Designing a nanobody against a bacterial VOC family protein

The target is a bacterial protein of the vicinal oxygen chelate (VOC) family.

Target sequence: MATGDFCHIQFSSTDLDKTKTFFTEIFGWTFQDIPGFETYGMFQTPNRLGGGVDVSDRADPPSDQGPILHIEVDDIDATLAKVNEMGGKTVSPKMKISDEFGYAALFLDNVGNRFGLWSA

Starting nanobody: EVQLVESGGGLVQPGGSLRLSCAASGYTEGIYFMGWYRQAPGKGREFVAAIIGFAVILYADSVKGRFTISRDNSKNTVYLQMNSLRAEDTAVYYCAALAQDDGSLDYWGQGTQVTVSS

Here is the predicted structure of the unmutated complex.
Amino acid sequence: MATGDFCHIQFSSTDLDKTKTFFTEIFGWTFQDIPGFETYGMFQTPNRLGGGVDVSDRADPPSDQGPILHIEVDDIDATLAKVNEMGGKTVSPKMKISDEFGYAALFLDNVGNRFGLWSA
Amino acid sequence: EVQLVESGGGLVQPGGSLRLSCAASGYTEGIYFMGWYRQAPGKGREFVAAIIGFAVILYADSVKGRFTISRDNSKNTVYLQMNSLRAEDTAVYYCAALAQDDGSLDYWGQGTQVTVSS
């Protein structure tokens, strides 16, 4: 990790198992449980960025406010369909940025966190 | 082929302190999770403390305020400073790790005995 890069991404959930299933099936994230510590789940994204999901009483609630993490996908429309099937919600449908910069969308995960999608 | 070696256990009176160390070797990339578990006689292993991603620190409620986990920046060594020890802290303490390159929490040390007795 270079100085100034992200080294850990953390967000909140109200149901760890729902979050694990959502991000594993739609985005191929890998989750690991911490034996004996059930209020936090660790994950890695396909490019090996590490993160965590906090479901403890002290965690902030899931949020559609603040910074937006964008996830690269091959097919935004197919991804949004899976998001909707799995209890999430399309916030902004696929929109062309430009011929050069590709496409974007916004969604809520199945507990109400807002994320972005990007594709070429 | 991650190897974990604990040290620092011993016999101590109630209210006393001990510092445990866990040194990791045999890895190809950095170690993302390092933590401590303990096992009292006749009980299962219970979570004590962990460091995730070098910055996220988790404690079991039973040790908060008394135990402090820390990590050596230049080495994959993790420490557990145990203060205000109680008889119920008596256990074998195990180090555990998750190497970033294989995603498994199956790496455990051999354990170090901590005994809190008057």
């Amino acid at each position: 990790m270079a100085t100034g890069d992200f080294c850990h991404i953390q967000f909140s959930s109200t149901d760890l198992d729902k979050t694990k299933t959502f991000f594993t099936e739609i985005f191929g994230w890998t989750f690991q449980d911490i034996p004996g510590f059930e209020t936090y789940g660790m994950f890695q994204t396909p490019n090996r960025l590490g993160g965590g999901v906090d479901v403890s009483d002290r965690a902030d609630p899931p949020s559609d406010q603040g910074p937006i993490l964008h996830i690269e996908v091959d097919d935004i429309d197919a991804t949004l369909a899976k998001v909707n099937e799995m209890g999430g919600k399309t916030v902004s449908p696929k929109m062309k940025i430009s011929d050069e910069f590709g496409y974007a969308a916004l969604f809520l995960d199945n507990v109400g966190n807002r994320f972005g999608l990007w594709s070429a | 082929e991650v190897q974990l070696v604990e040290s620092g256990g011993g016999l101590v009176q109630p209210g006393g302190s001990l510092r445990l160390s866990c040194a990791a070797s045999g890895y190809t990339e950095g170690i993302y999770f390092m933590g401590w578990y303990r096992q009292a006689p006749g009980k299962g292993r219970e979570f004590v403390a962990a460091i995730i991603g070098f910055a996220v620190i988790l404690y079991a409620d039973s040790v908060k305020g008394r135990f402090t986990i820390s990590r050596d920046n230049s080495k994959n060594t993790v420490y557990l400073q145990m203060n205000s020890l109680r008889a119920e802290d008596t256990a074998v303490y195990y180090c555990a790790a998750l190497a970033q390159d294989d995603g498994s929490l199956d790496y455990w040390g051999q354990g170090t005995q901590v005994t809190v007795s008057s």

The site spans several strands and neighbouring loops, with hydrophobic I34, P35, F37, Y40 and M42 alongside polar H8, Q32, Q44 and R48. Numbering runs sequentially along each chain, without an antibody scheme. All structures and outcomes here are computed, and none has been tested experimentally. Each mutant is made from, and compared with, the best design so far, called the reference.

1. The binder's CDR3 residues Q100 and D101 both hydrogen-bond through their backbones to target R48. Would one anticipate weaker binding from Q100D/D101Q? Result: No, comparable binding is predicted, and the reference stays. Both bonds disappear while binder F54 gains contact with target C7, so they may be dispensable or compensated.

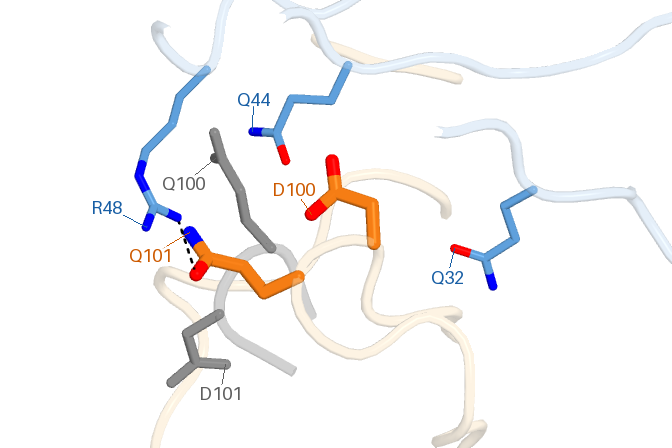
Q100D/D101Q near target Q32, Q44 and R48, with the old binder laid onto the new pose, old side chains gray, new ones orange and target residues blue. Dashes in these pictures mark polar contacts in a single prediction; the text goes by what most predictions agree on, which may be fewer bonds.

2. In CDR2, I52 rests against target Y40 and M42, and Y59 grazes target F37. In the model, does I52F/Y59H/Q100T tighten or loosen the complex? Result: It loosens the modelled complex and is dropped. No reliable pose emerges. Phenylalanine may be too bulky here, though no swap is isolated.

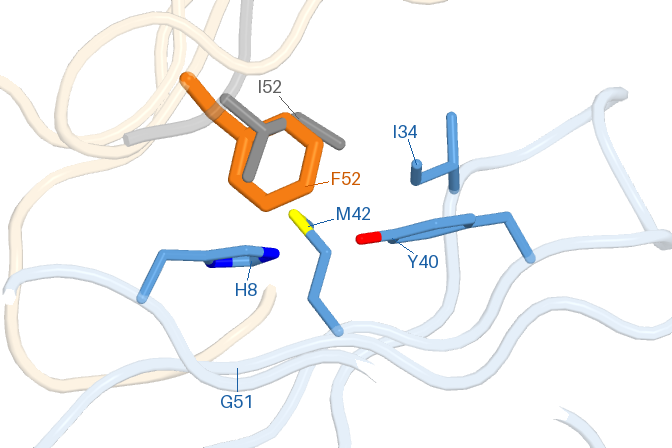
I52F with target H8, I34, Y40 and M42.

3. Binder A55 has no steady contact, and G103 brushes target Q32. How does I52V/A55V/G103P bind compared with the reference? Result: It is predicted to bind more tightly and becomes the reference. V52 keeps isoleucine's partners, V55 reaches target H8, and Q100 shifts from target R48 to F43 and Q44. Added hydrophobic contact and a proline-stiffened CDR3 may both contribute.

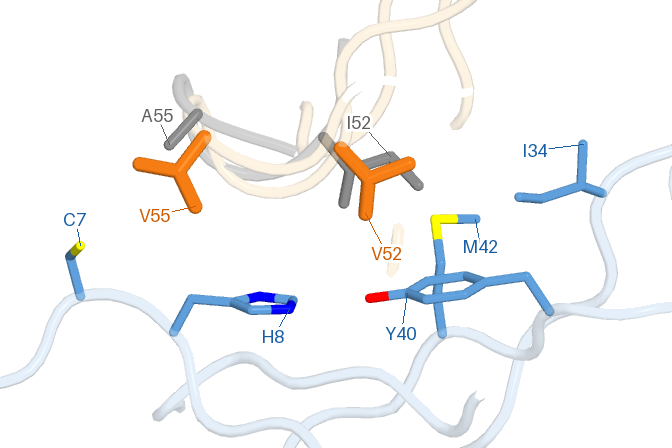
I52V/A55V with target H8, Y40 and M42.

4. In CDR1, Y32 hydrogen-bonds to target H8 and the backbone of G50 and G51, while binder G53 grazes H8. Would Y32F/G53L help or hurt? Result: It hurts the predicted interaction badly and is dropped. The model finds no dependable pose. Losing the hydroxyl, or crowding this polar patch with leucine, could be responsible.

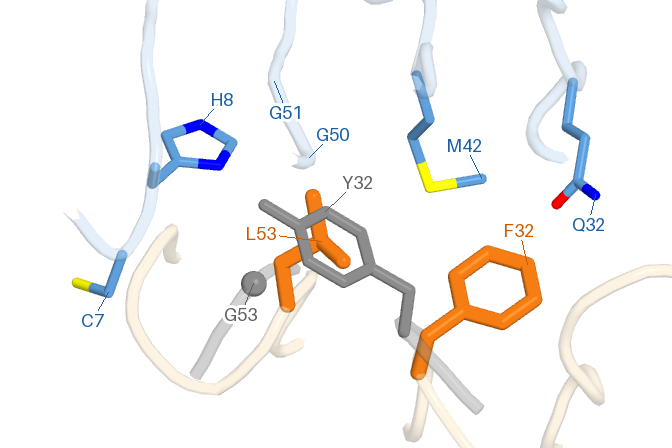
Y32F/G53L with target H8, G50 and G51.

5. Binder G30 makes no lasting contact, and the backbone of A99 bonds to target Q32. What does G30S/A99D mean for target engagement? Result: Stronger engagement is predicted, making this the reference. D99 keeps the bond and S30 stays off the target, so the contacts do not explain the gain.

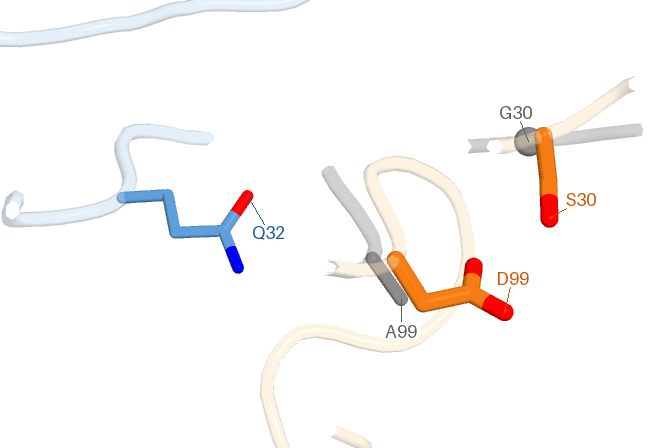
G30S/A99D with target Q32.

6. Binder G53 lies at the edge of target H8, and D106 has no steady partner. How does G53D/D106V alter recognition? Result: Predicted recognition worsens, and the reference stays. V106 finds no partner. D53 bonds to H8, but binder Y32 loses its hold on target H8 and C7, suggesting that the two side chains compete.

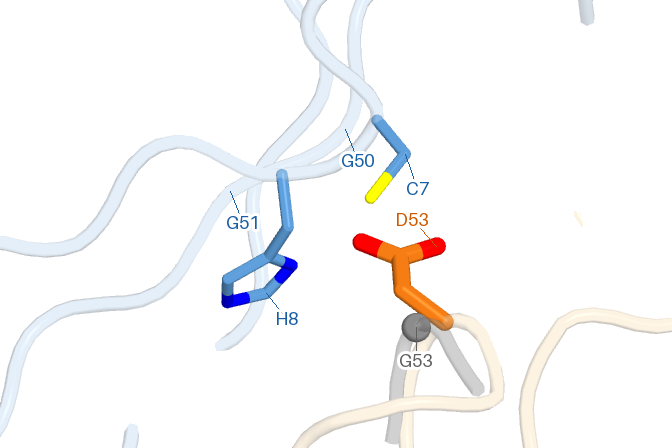
G53D with target C7, H8, G50 and G51.

7. Binder F33 sits against target I34 and M42, and binder L58 against target F37 and Y40. Would one expect F33G/L58G to bind less well? Result: Yes, weaker binding is expected, so it is discarded. The glycines only skim M42 and F37. Binder Y32 and I57 move in, but apparently cannot replace the lost hydrophobic cover.

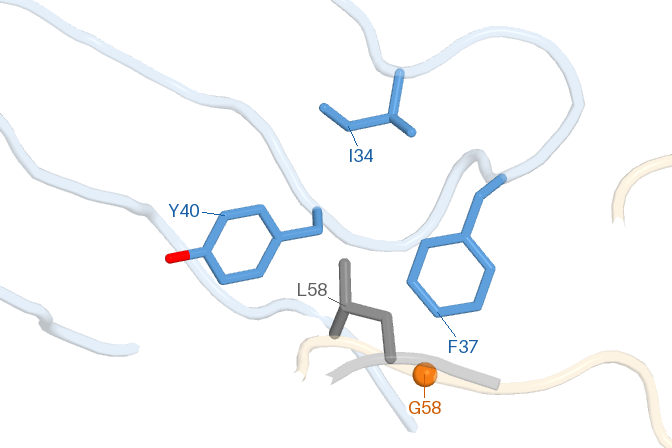
L58G with target I34, F37 and Y40.

8. Binder L98 lightly touches target Q32, D33, P35 and M42, while Q100 packs and bonds with target Q44. Does L98D/Q100T tighten or loosen the complex? Result: The modelled complex loosens, and the reference stays. T100 holds Q44 through a backbone bond, but binder D99 and D101 lose their bonds to target Q32 and Q44. A charge beside M42 is plausibly unwelcome.

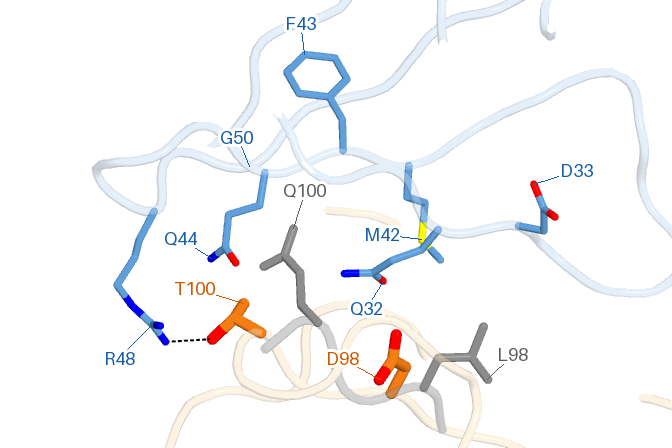
L98D/Q100T with target Q32, M42 and Q44.

9. Binder D99 bonds through its backbone to target Q32, and P103 now rests on that glutamine. How does D99S/P103Q compare in binding? Result: It is predicted to bind more weakly and is set aside. S99 loses contact, and Q103 only brushes target T30 and Q32. Without proline, CDR3 may hold its shape less well.

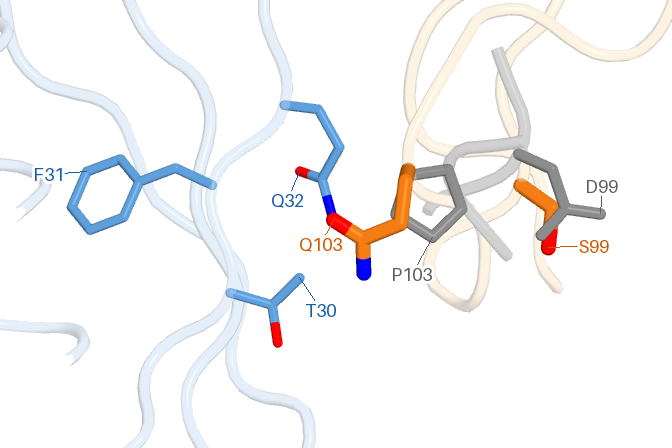
D99S/P103Q with target T30 and Q32.

10. With binder F33 on target I34 and M42, and P103 on target Q32, would F33I/P103S help or hurt? Result: It hurts greatly in the prediction and is dropped. I33 keeps both partners, but S103 scarcely reaches Q32 and binder D99 loses its bond there. That hints at the proline, without clearing isoleucine.

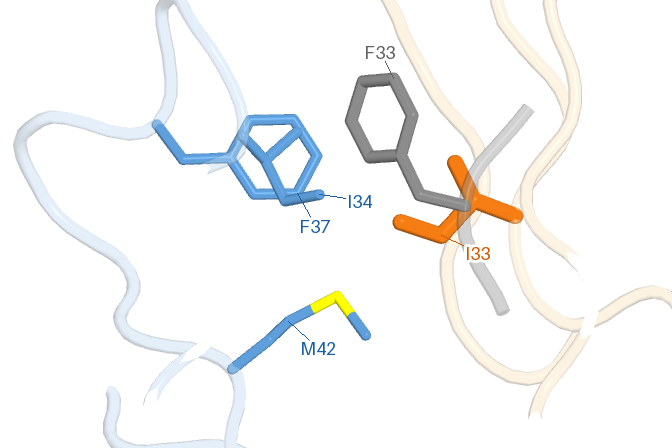
F33I with target I34, F37 and M42.

11. Starting from those same contacts, what does F33Y/P103E do to engagement? Result: Much weaker engagement is predicted, and the reference stays. Y33 packs on the same residues, E103 merely grazes target T30 and Q32, and bonds to target C7 and Q44 vanish. Proline loss is again a suspect, though never tested alone.

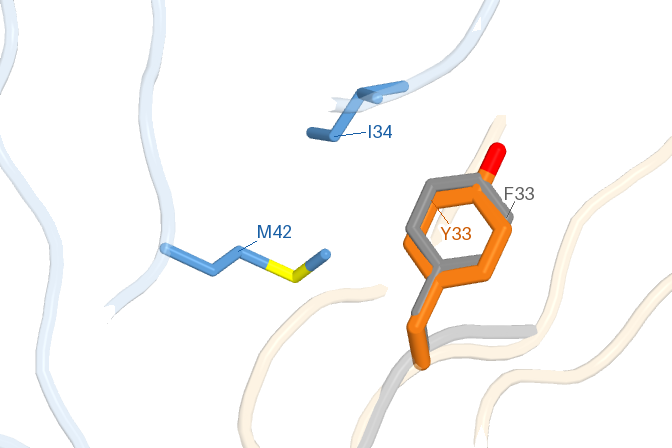
F33Y with target I34 and M42.

12. Binder Y32 bonds to target C7, H8, G50 and G51, while Y59 and L98 make only glancing contacts. How does Y32K/Y59H/L98G alter recognition? Result: Recognition worsens in the model, so it is discarded. K32 lies against target M42, H59 still grazes target F37, and G98 only brushes target Q32. Probably nothing makes up for tyrosine's hydrogen bonds.

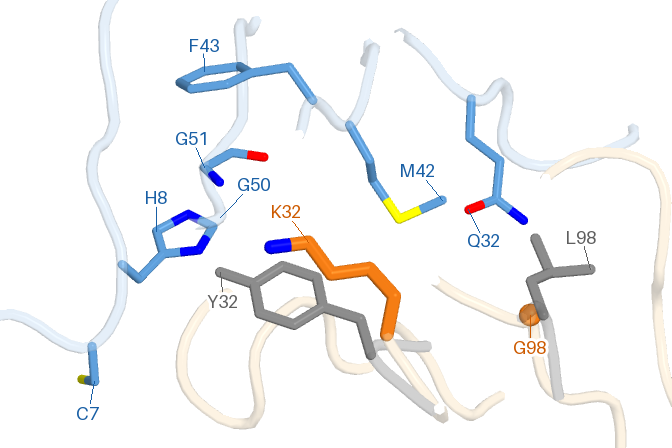
Y32K/L98G with target H8, M42, G50 and G51.

13. Binder Y32 still occupies the patch around target H8, with G53 at its edge and L98 loosely touching target M42. Would one anticipate weaker binding from Y32N/G53D/L98M? Result: No, better binding is predicted, giving a new reference. N32 bonds to target Q32, D53 bonds to H8, and M98 packs on target Q32 and M42. CDR3 also gains backbone bonds. G53D appeared in a losing mutant beside tyrosine, so the smaller asparagine may leave it room.

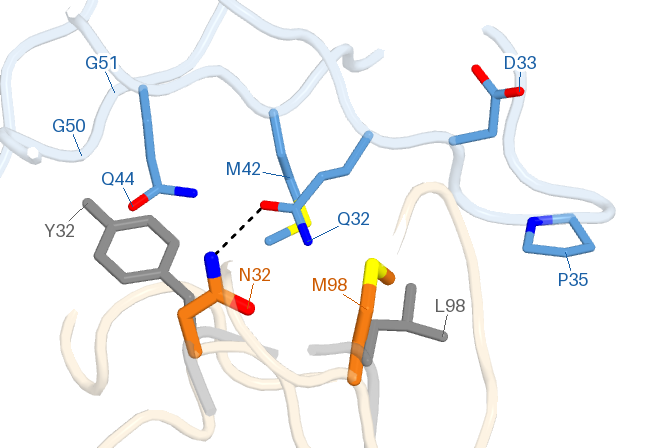
Y32N/L98M with target Q32, M42, G50 and G51.

14. Binder N32 and M98 both meet target Q32, and V55 covers target H8. Does N32G/V55Y/M98Y tighten or loosen the complex? Result: It loosens the modelled complex sharply and is dropped. No trustworthy pose remains. Glycine removes a bonding side chain, and the tyrosines may overfill their spaces.

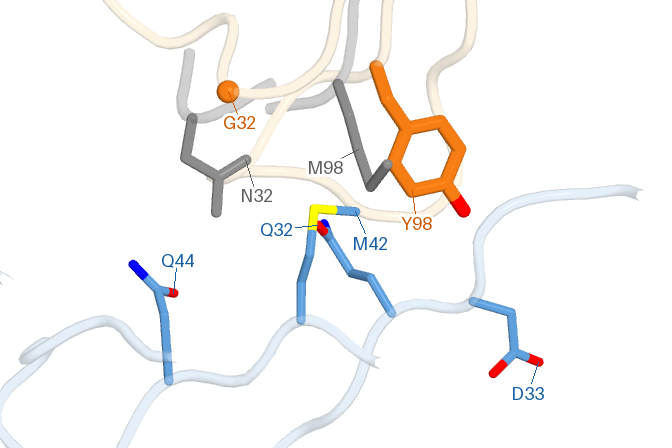
N32G/M98Y with target Q32 and M42.

15. The backbone of binder D102 bonds to target Q32, while D106 has no steady contact. How does D102T/D106V bind by comparison? Result: Tighter binding is predicted, and it becomes the reference. T102 lets go and CDR3 loses its bonds to target D33, but V106 settles on target P35 and M98 on target I34. Hydrophobic packing, or less negative charge near D33, may outweigh the lost bonds.

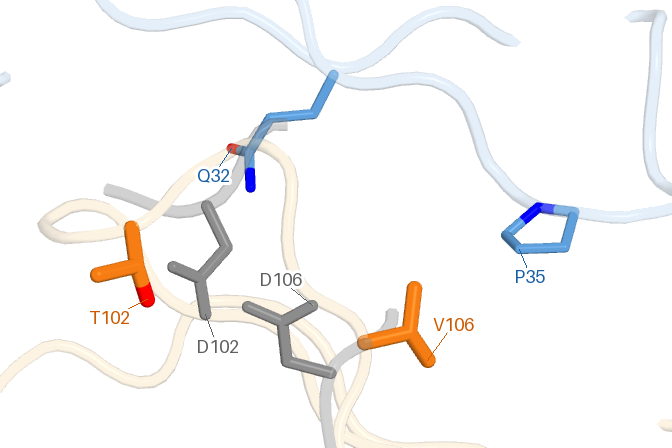
D102T/D106V with target Q32 and P35.

16. Binder D53 bonds to target H8 and the G51 backbone, F54 has no steady partner, and L58 spans target F37 and Y40. Would D53T/F54H/L58I help or hurt? Result: It is predicted to hurt, and the reference stays. T53 keeps H8 but loses G51, I58 loses Y40, and H54 remains unpartnered. Both shortfalls could reflect poorer reach from branched side chains.

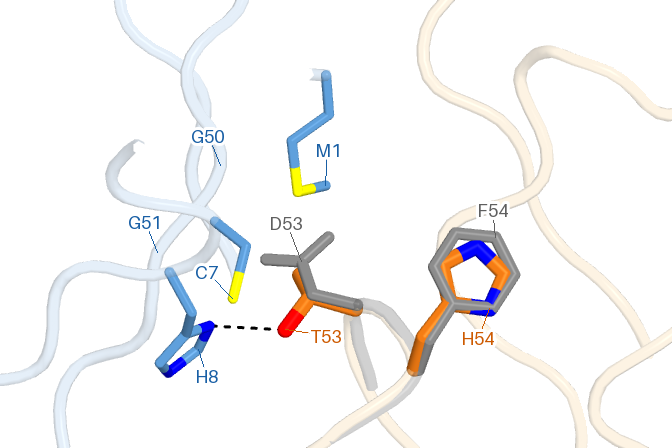
D53T/F54H with target H8, G50 and G51.

17. Binder L58 covers target F37 and Y40, D99 bonds to target Q32, and Q100 bonds to target Q44 and R48. What follows for engagement from L58N/D99L/Q100L? Result: Far weaker engagement is predicted, so it is discarded. L99 keeps its backbone bond, but N58 loses Y40 and L100 retains only packing on Q44. Polarity seems misplaced on both the aromatic patch and the polar one.

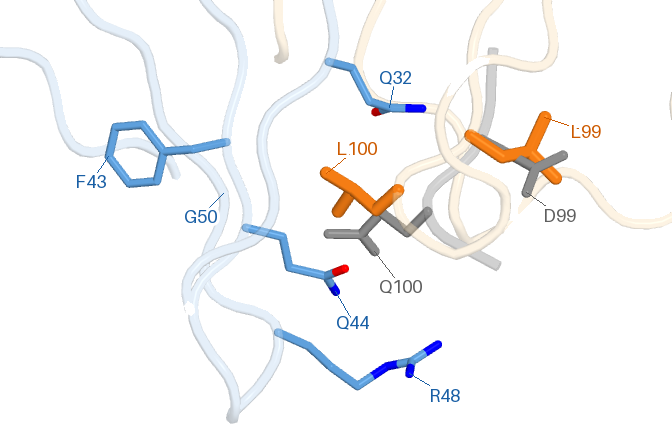
D99L/Q100L with target Q32, Q44 and R48.

The best design overall is mutant 15, predicted to bind far better than the start. It carries G30S/Y32N/I52V/G53D/A55V/L98M/A99D/D102T/G103P/D106V.

Final sequence: EVQLVESGGGLVQPGGSLRLSCAASGYTESINFMGWYRQAPGKGREFVAAIVDFVVILYADSVKGRFTISRDNSKNTVYLQMNSLRAEDTAVYYCAAMDQDTPSLVYWGQGTQVTVSS

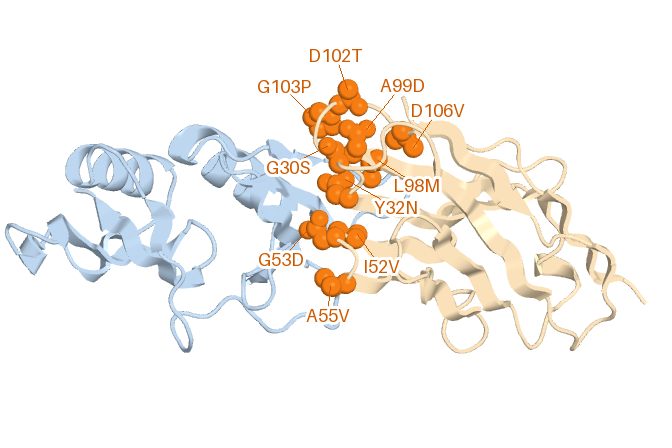
The final complex, target pale blue and binder pale orange, with side chains that differ from the start as orange spheres.

What does this target want? The predictions favor hydrophobic cover over target I34, P35, F37, Y40 and M42, supplied by binder F33, V52, V56, L58, M98 and V106, with framework Y37 and F47. Around target H8 and G51, they favor binder D53 and a compact V55, with a small polar N32 bonding to target Q32. In CDR3, they favor P103 against target T30 and Q32, D99 with its backbone bond to Q32, Q100 at target Q44, and D101 in a salt bridge with target R48.

The predictions disfavor aromatic bulk at binder positions 52, 55 and 98, glycine in place of contacting side chains, D53 beside Y32, and replacing L58 or P103. Because the swaps always come in groups, these preferences are inferences from combinations.